Nanobody design against an anti-sigma factor antagonist from Ilumatobacter

An arginine, long and positively charged, lies among leucine, valine and glutamine residues on a helix of the target, an anti-sigma factor antagonist from Ilumatobacter. The binder is a nanobody whose starting form has no reliably predicted position on this protein. Every structure and every effect on binding described here comes from computation, not experiment.

Target, possibly one domain of the protein: MDHQSDPSVDDLSVEADGNRLLVRGEIDAHTAPRLGQALEAIDGDVVLDLSETDFVDSSGLRVLVQHHQAFAARNSSMVIADPSSPVERVFELSSLDDFFDIRHS

Starting nanobody: EVQLVESGGGLVQAGDSLRLSCTASGRTSNIYSIAWFRQAPGKEREFVSVINWKDGIADYADSVRGRFSISADSAKNTVYLQMNSLKPEDTAVYYCAVDLVFQEGPSEDEEDYQHWGQGTQVTVSS

Residues are numbered sequentially along each chain, not by an antibody scheme.

1. The first mutant has glutamate in place of the binder's Asp99, a CDR3 residue with no contacts that can yet be assigned. The predicted strength of binding shrinks, and the starting design stays. The mutant cannot be placed reliably either, so there are no contacts to explain the loss.

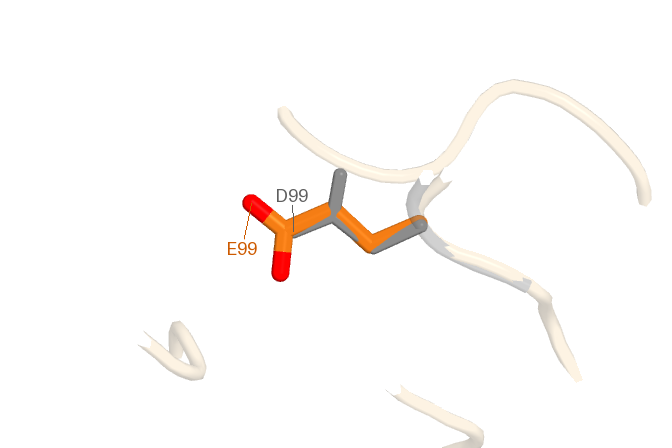
Glutamate in place of Asp99, with the old binder laid onto the new pose and no target residue near enough to draw; close-ups show old side chains in gray, new ones in orange and target residues in blue. The close-ups each come from a single predicted structure, whose polar contacts are dashed; some don't hold up in repeat predictions, and the text doesn't count them.

2. Aspartate goes in place of Gln103, also in CDR3 and also without a known partner. This replacement is predicted to strengthen the interaction, and the mutant becomes the best design so far. The nanobody now takes a defined position, with Asp103 in a salt bridge to the target's Arg62. Pairing opposite charges probably helps to anchor the loop.

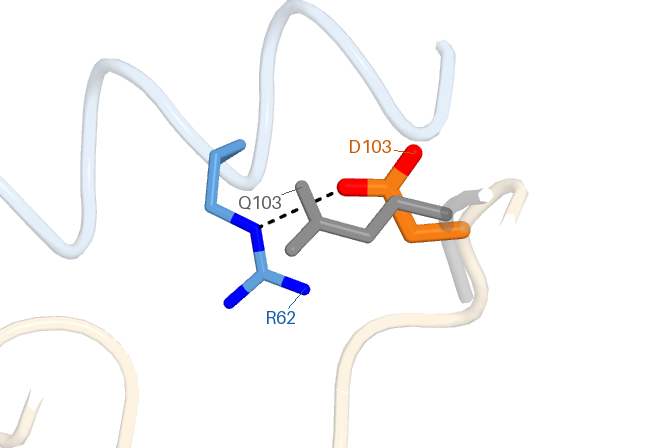
Aspartate in place of Gln103, with the target's Arg62.

3. Tryptophan goes in place of Tyr113, a CDR3 residue whose backbone hydrogen-bonds to the target's Gln69. The computed verdict is a loss, and tyrosine stays. The mutant has no dependable pose. A backbone bond needs no particular side chain, so the larger ring may act indirectly, by disturbing the loop's shape.

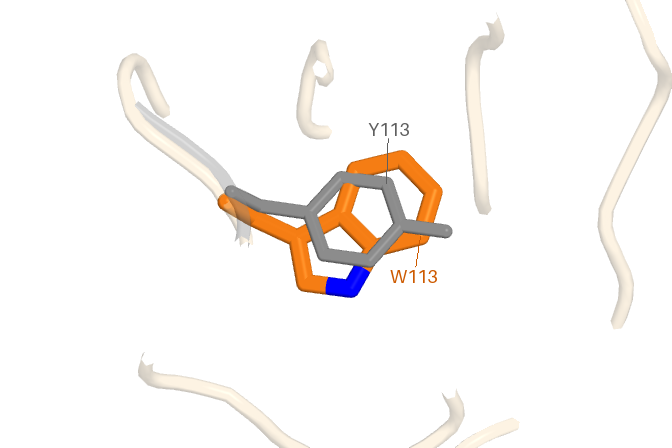
Tryptophan in place of Tyr113, with no target residue near enough to draw.

4. Serine in place of Asp103 removes the charge that pairs with the target's Arg62. Afterward, the predicted affinity is about the same, and aspartate is kept. Ser103 makes a hydrogen bond to the same arginine, which suggests that a short polar side chain can serve here without a full charge.

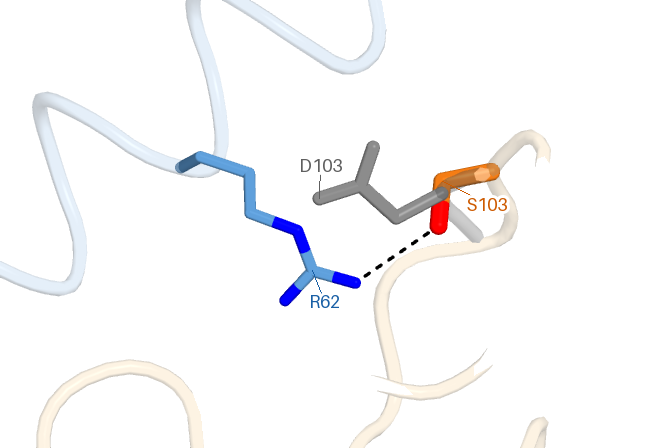
Serine in place of Asp103, with the target's Arg62.

5. Phenylalanine goes in place of Leu100, which rests against the target's Ser95 and Leu96 from CDR3. The modelled effect on binding is a gain, making this the best design so far. Phe100 touches only Ser95, while the binder's Asn30 loses a hydrogen bond to that serine and its His115 leaves the target's Phe99. The broad ring may fit the surface better, but the contacts do not account for the gain.

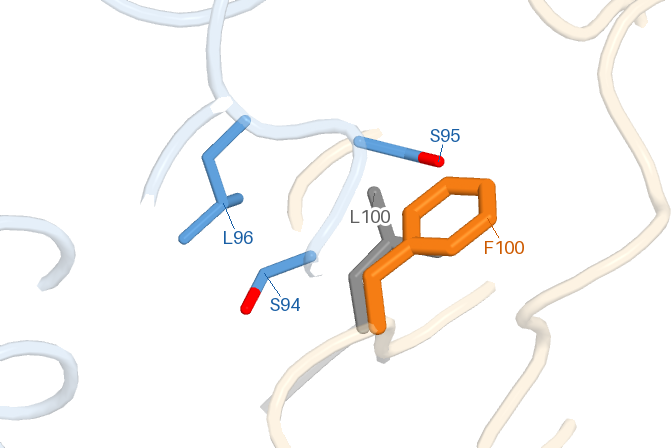
Phenylalanine in place of Leu100, with the target's Ser94, Ser95 and Leu96.

6. Arginine goes in place of Asp112, a CDR3 residue that lies against the target's Arg62, bonds to it through the backbone and hydrogen-bonds to the target's Gln66. Predicted binding strength falls sharply, so aspartate stays. Arg112 finds no lasting partner and the nanobody shifts, breaking the salt bridges from its Asp99 to Arg62 and from its Arg27 to the target's Asp98. A few new contacts form elsewhere, but a positive charge beside Arg62 is probably too costly.

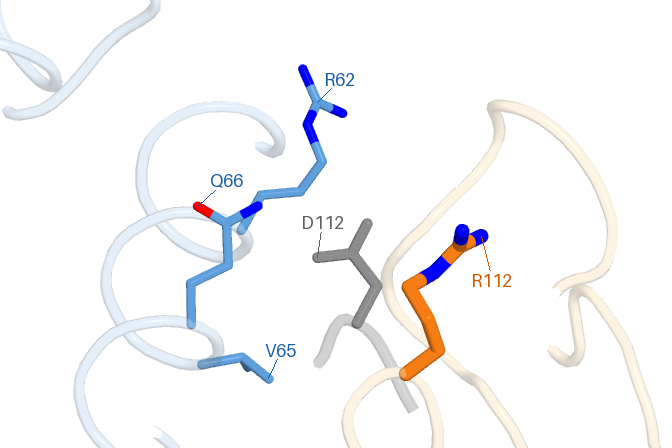
Arginine in place of Asp112, with the target's Arg62, Val65 and Gln66.

7. Leucine goes in place of Val101, which nestles against the target's Ser58, Leu61 and Arg62 and bonds to the arginine through its backbone. The replacement is expected to weaken the interaction greatly and is dropped. No reliable pose remains. Both side chains are hydrophobic, so leucine's extra length or different branching is the likely problem.

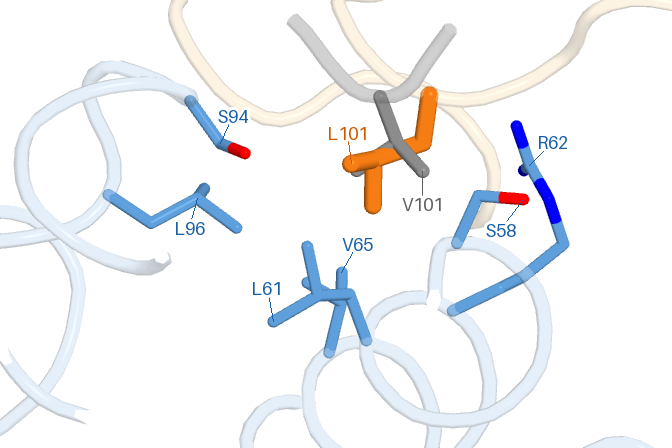
Leucine in place of Val101, with target residues including Ser58, Leu61 and Arg62.

8. Lysine goes in place of Phe100, the ring lying on the target's Ser95. The computed verdict is a large loss, and phenylalanine stays. The mutant can no longer be placed with confidence. Leucine and phenylalanine both support a pose, so this spot appears to prefer a bulky nonpolar group to a flexible, charged one.

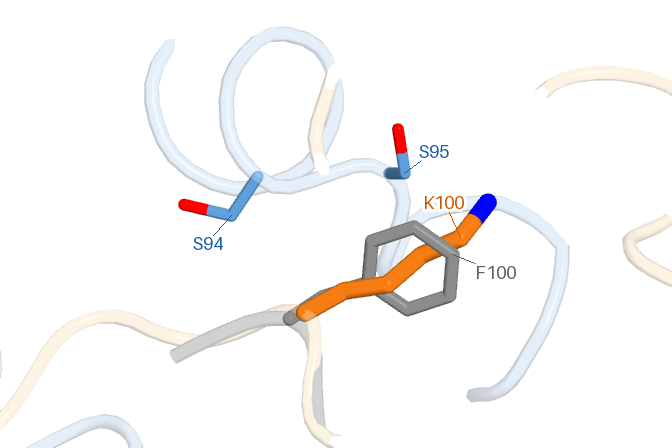
Lysine in place of Phe100, laid onto the earlier pose, with the target's Ser94 and Ser95.

9. Arginine goes in place of Asn30, a CDR1 residue that hydrogen-bonds to the backbone of the target's Leu93. Predicted affinity is much lower, and asparagine is kept. Arg30 retains the bond and also leans on Leu93, and the binder's His115 regains the target's Phe99. The binder's Glu1, however, comes close to the like-charged Asp98 of the target. That repulsion may contribute, though the contacts explain so large a drop poorly.

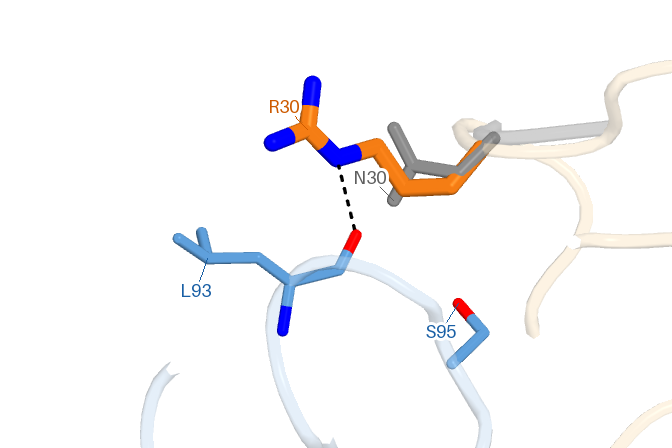
Arginine in place of Asn30, with the target's Leu93 and Ser95.

10. Leucine goes in place of Asp103, the salt-bridge partner of the target's Arg62. The modelled effect is a large loss of binding, so aspartate stays. Leu103 lies against the target's Ser58 and Arg62, while the binder gains a backbone bond from Phe102 to Ser58 and a salt bridge from Asp112 to Arg62. These do not compensate. Since serine is tolerated, the missing polar group probably matters more than the missing charge.

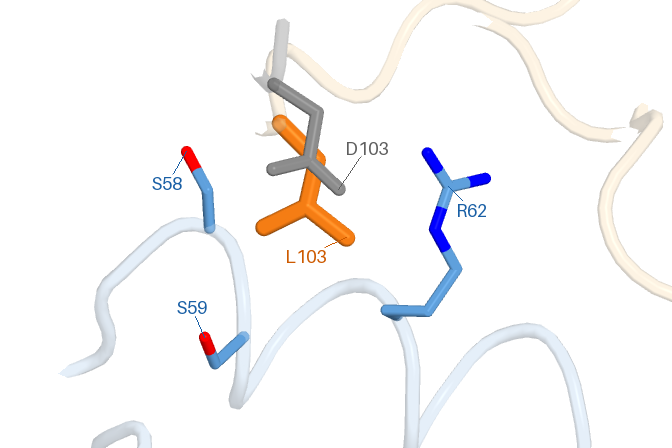
Leucine in place of Asp103, with the target's Ser58, Ser59 and Arg62.

11. Glutamine goes in place of Arg27 in CDR1. The arginine forms salt bridges with the target's Asp97 and Asp98, bonds to the backbone of its Glu92 and rests on its Ser95. Predicted binding strength shrinks greatly, and arginine stays. Gln27 touches only the target's Phe99, and the nanobody shifts. Its Asn30 finds new partners, but its Glu1, Phe100 and Val101 each lose a contact. The positive charge seems to hold CDR1 on this acidic loop.

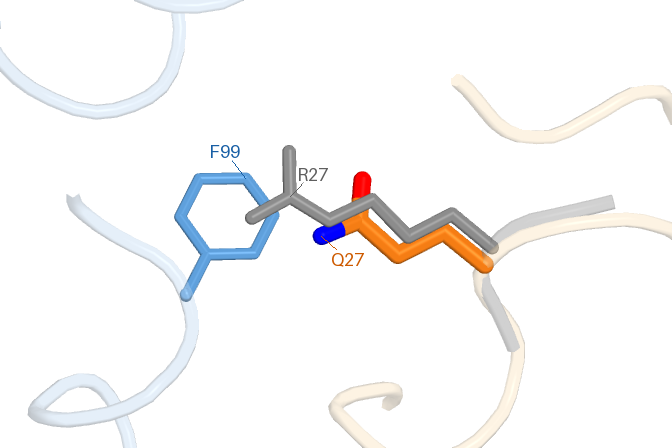
Glutamine in place of Arg27, with the old binder laid onto the new pose and the target's Phe99 drawn.

12. Aspartate goes in place of Asn30, the amide bonded to the backbone of the target's Leu93. This is predicted to weaken the interaction and is not kept. Asp30 only grazes the target's Leu93 and Ser95. Although similar in size, it cannot donate a side-chain hydrogen bond, and its charge may sit poorly near the acidic loop.

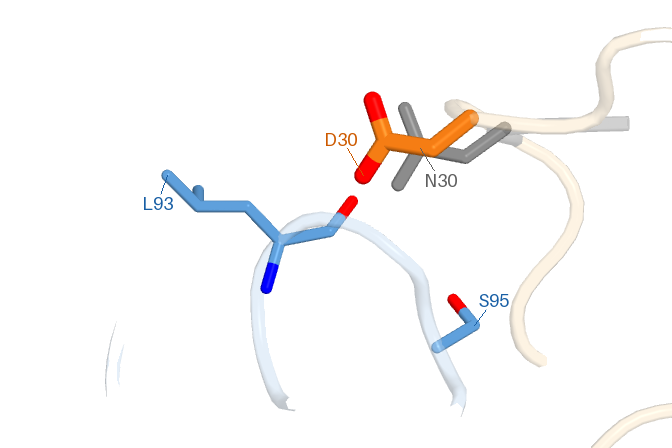
Aspartate in place of Asn30, with the target's Leu93 and Ser95.

13. Tryptophan goes in place of the binder's Asp99, which now forms a salt bridge with the target's Arg62. The computed verdict is a heavy loss, and aspartate stays. The pose becomes uncertain. The replacement removes a charge and adds a large ring, and either could be responsible.

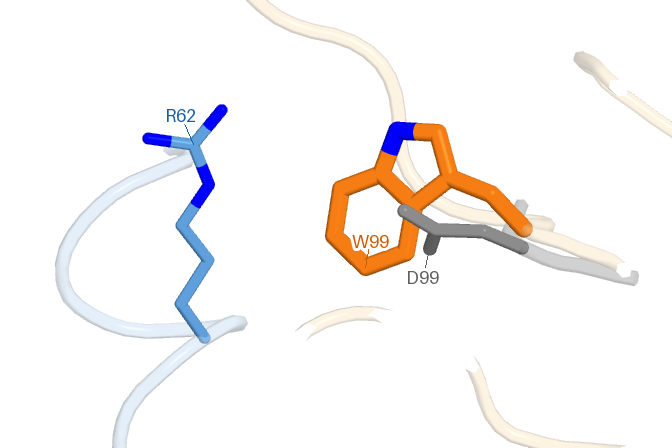
Tryptophan in place of Asp99, with the target's Arg62.

14. Valine in place of Asn30 removes the side chain that bonds to the target's Leu93 backbone. The expected affinity is far lower, so asparagine remains. No trustworthy pose emerges. Valine cannot make that bond, and its branching close to the main chain may also strain CDR1.

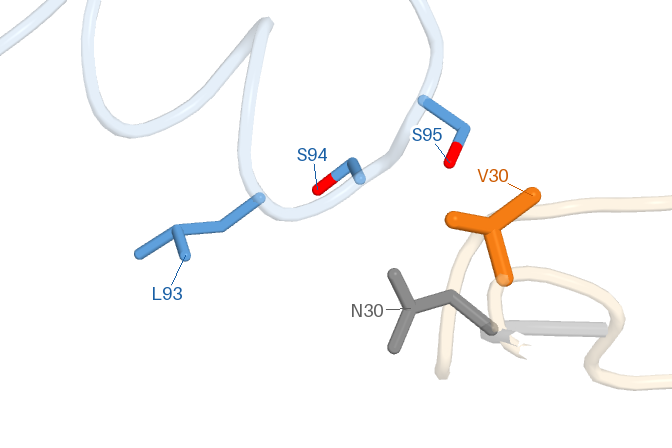
Valine in place of Asn30, laid onto the earlier pose, with the target's Leu93, Ser94 and Ser95.

15. Tryptophan goes in place of Val101, the residue tucked against the target's Ser58, Leu61 and Arg62. The modelled effect on binding is a large loss, and valine stays. As with leucine, the nanobody has no reliable placement. Together the two mutants suggest little room for anything bigger than valine.

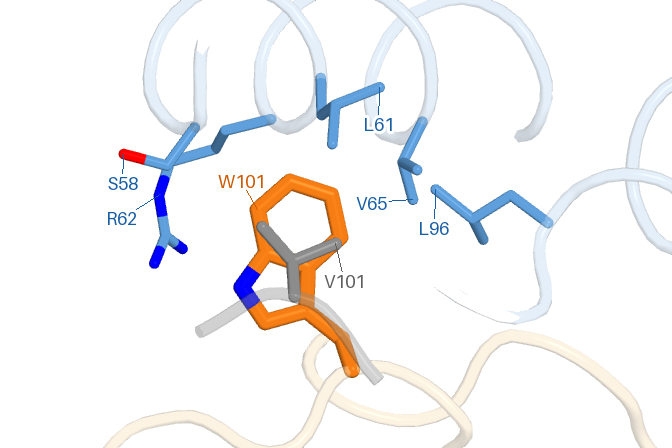
Tryptophan in place of Val101, with target residues including Ser58, Leu61 and Arg62.

16. Glutamate again goes in place of the binder's Asp99, this time in a design where the aspartate pairs with the target's Arg62. Predicted binding strength drops steeply, and aspartate is kept. The pose is again uncertain. Glutamate preserves the charge, so its failure, alongside that of tryptophan, points to a need for aspartate's short reach.

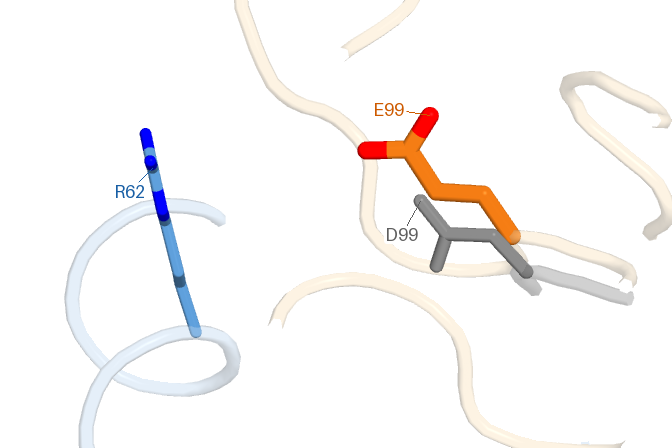
Glutamate in place of Asp99, with the target's Arg62.

17. Glycine goes in place of Asn30, the partner of the target's Leu93 backbone. The replacement is predicted to weaken the interaction and is dropped. Gly30 makes no persistent contact, although the binder's Asp112 gains a salt bridge to the target's Arg62. Glycine and aspartate lose the hydrogen bond yet cost less than arginine, which keeps it, so fit appears to matter as well as bonding.

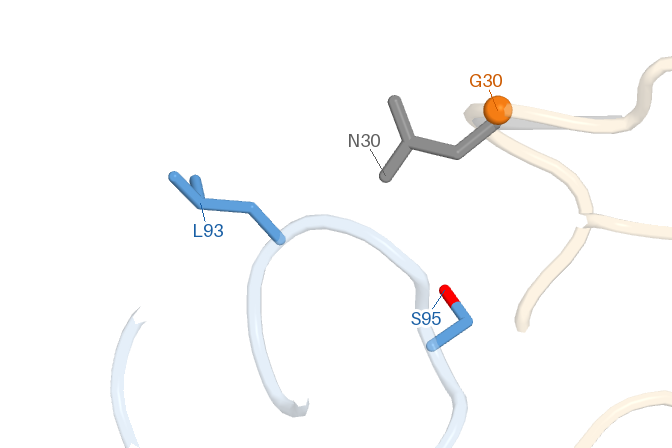
Glycine in place of Asn30, with the target's Leu93 and Ser95.

18. Proline goes in place of Phe100, which covers the target's Ser95. The computed verdict is a large loss, and phenylalanine remains. The mutant has no dependable pose. Proline offers less nonpolar surface than leucine or phenylalanine, and it may distort the backbone between the binder's Asp99 and Val101, both of which engage the target's Arg62.

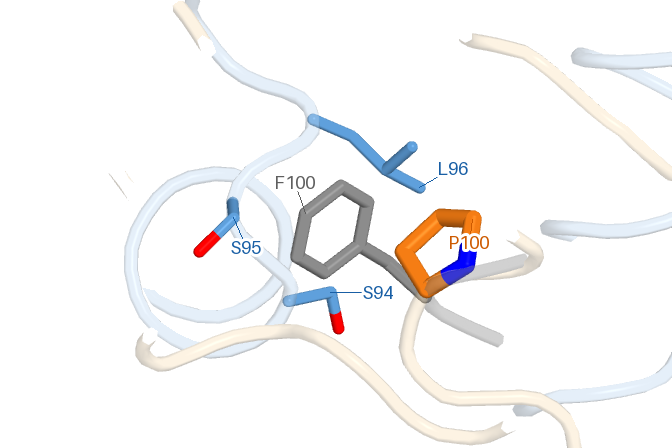
Proline in place of Phe100, laid onto the earlier pose, with the target's Ser94, Ser95 and Leu96.

19. Tyrosine goes in place of Glu111, a CDR3 residue lying against the target's Gln66. Predicted affinity is much higher, and the mutant becomes the best design so far. Tyr111 rests farther along the helix, on the target's Gln69 and Ala70. The binder's Asp112 now touches Gln66 and forms a salt bridge with Arg62, and its His115 returns to the target's Phe99. The ring probably suits this uncharged surface better than a carboxylate does. The added salt bridge and the His115 contact each also occur in losing mutants, so neither guarantees a gain.

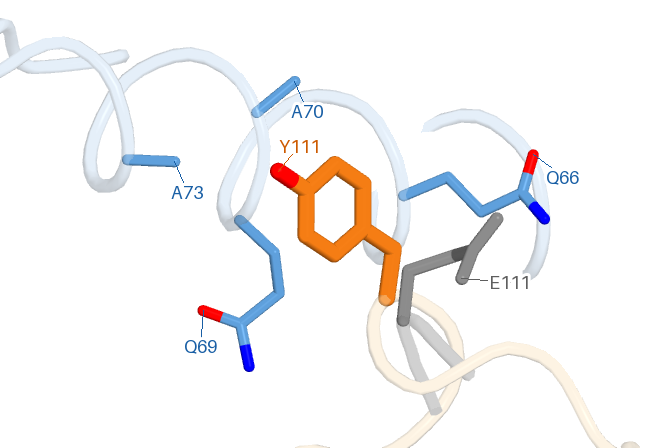
Tyrosine in place of Glu111, with the target's Gln66, Gln69, Ala70 and Ala73.

The best design overall carries aspartate in place of Gln103, phenylalanine in place of Leu100 and tyrosine in place of Glu111. Its predicted binding is far stronger than that of the start, and its interface is modelled with confidence.

Final nanobody: EVQLVESGGGLVQAGDSLRLSCTASGRTSNIYSIAWFRQAPGKEREFVSVINWKDGIADYADSVRGRFSISADSAKNTVYLQMNSLKPEDTAVYYCAVDFVFDEGPSEDEYDYQHWGQGTQVTVSS

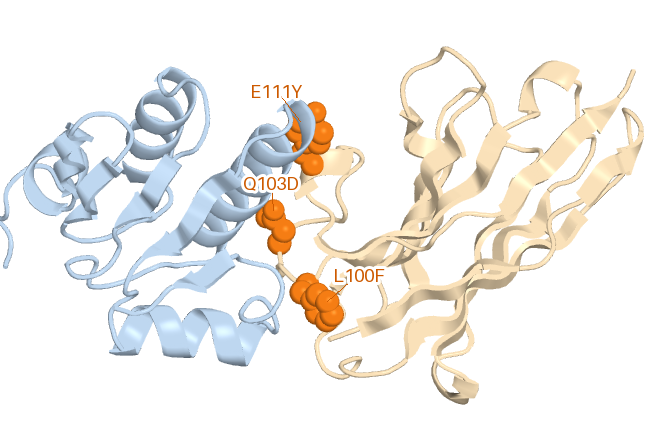
The final complex, with the target in pale blue, the binder in pale orange and the side chains that differ from the start as orange spheres.

The predictions favor a binder that surrounds the target's Arg62 with short acidic side chains, at CDR3 positions 99, 103 and 112, and answers the target's Asp97 and Asp98 with an arginine at CDR1 position 27. Serine also serves at 103. Between these charged anchors, they favor a compact valine at 101, phenylalanine at 100 over the target's Ser95, and asparagine at 30 for the target's Leu93 backbone. Tyrosine suits position 111, against the target's Gln69 and Ala70, and is preferred to tryptophan at 113. The binder's Glu1, Gln114 and His115 also touch the target, but their preferences are untested.

The predictions argue against a positive charge at 112, a neutral residue such as glutamine at 27, leucine at 103, and lysine or proline at 100. They also disfavor larger side chains at 99 and 101, even replacements as conservative as glutamate and leucine.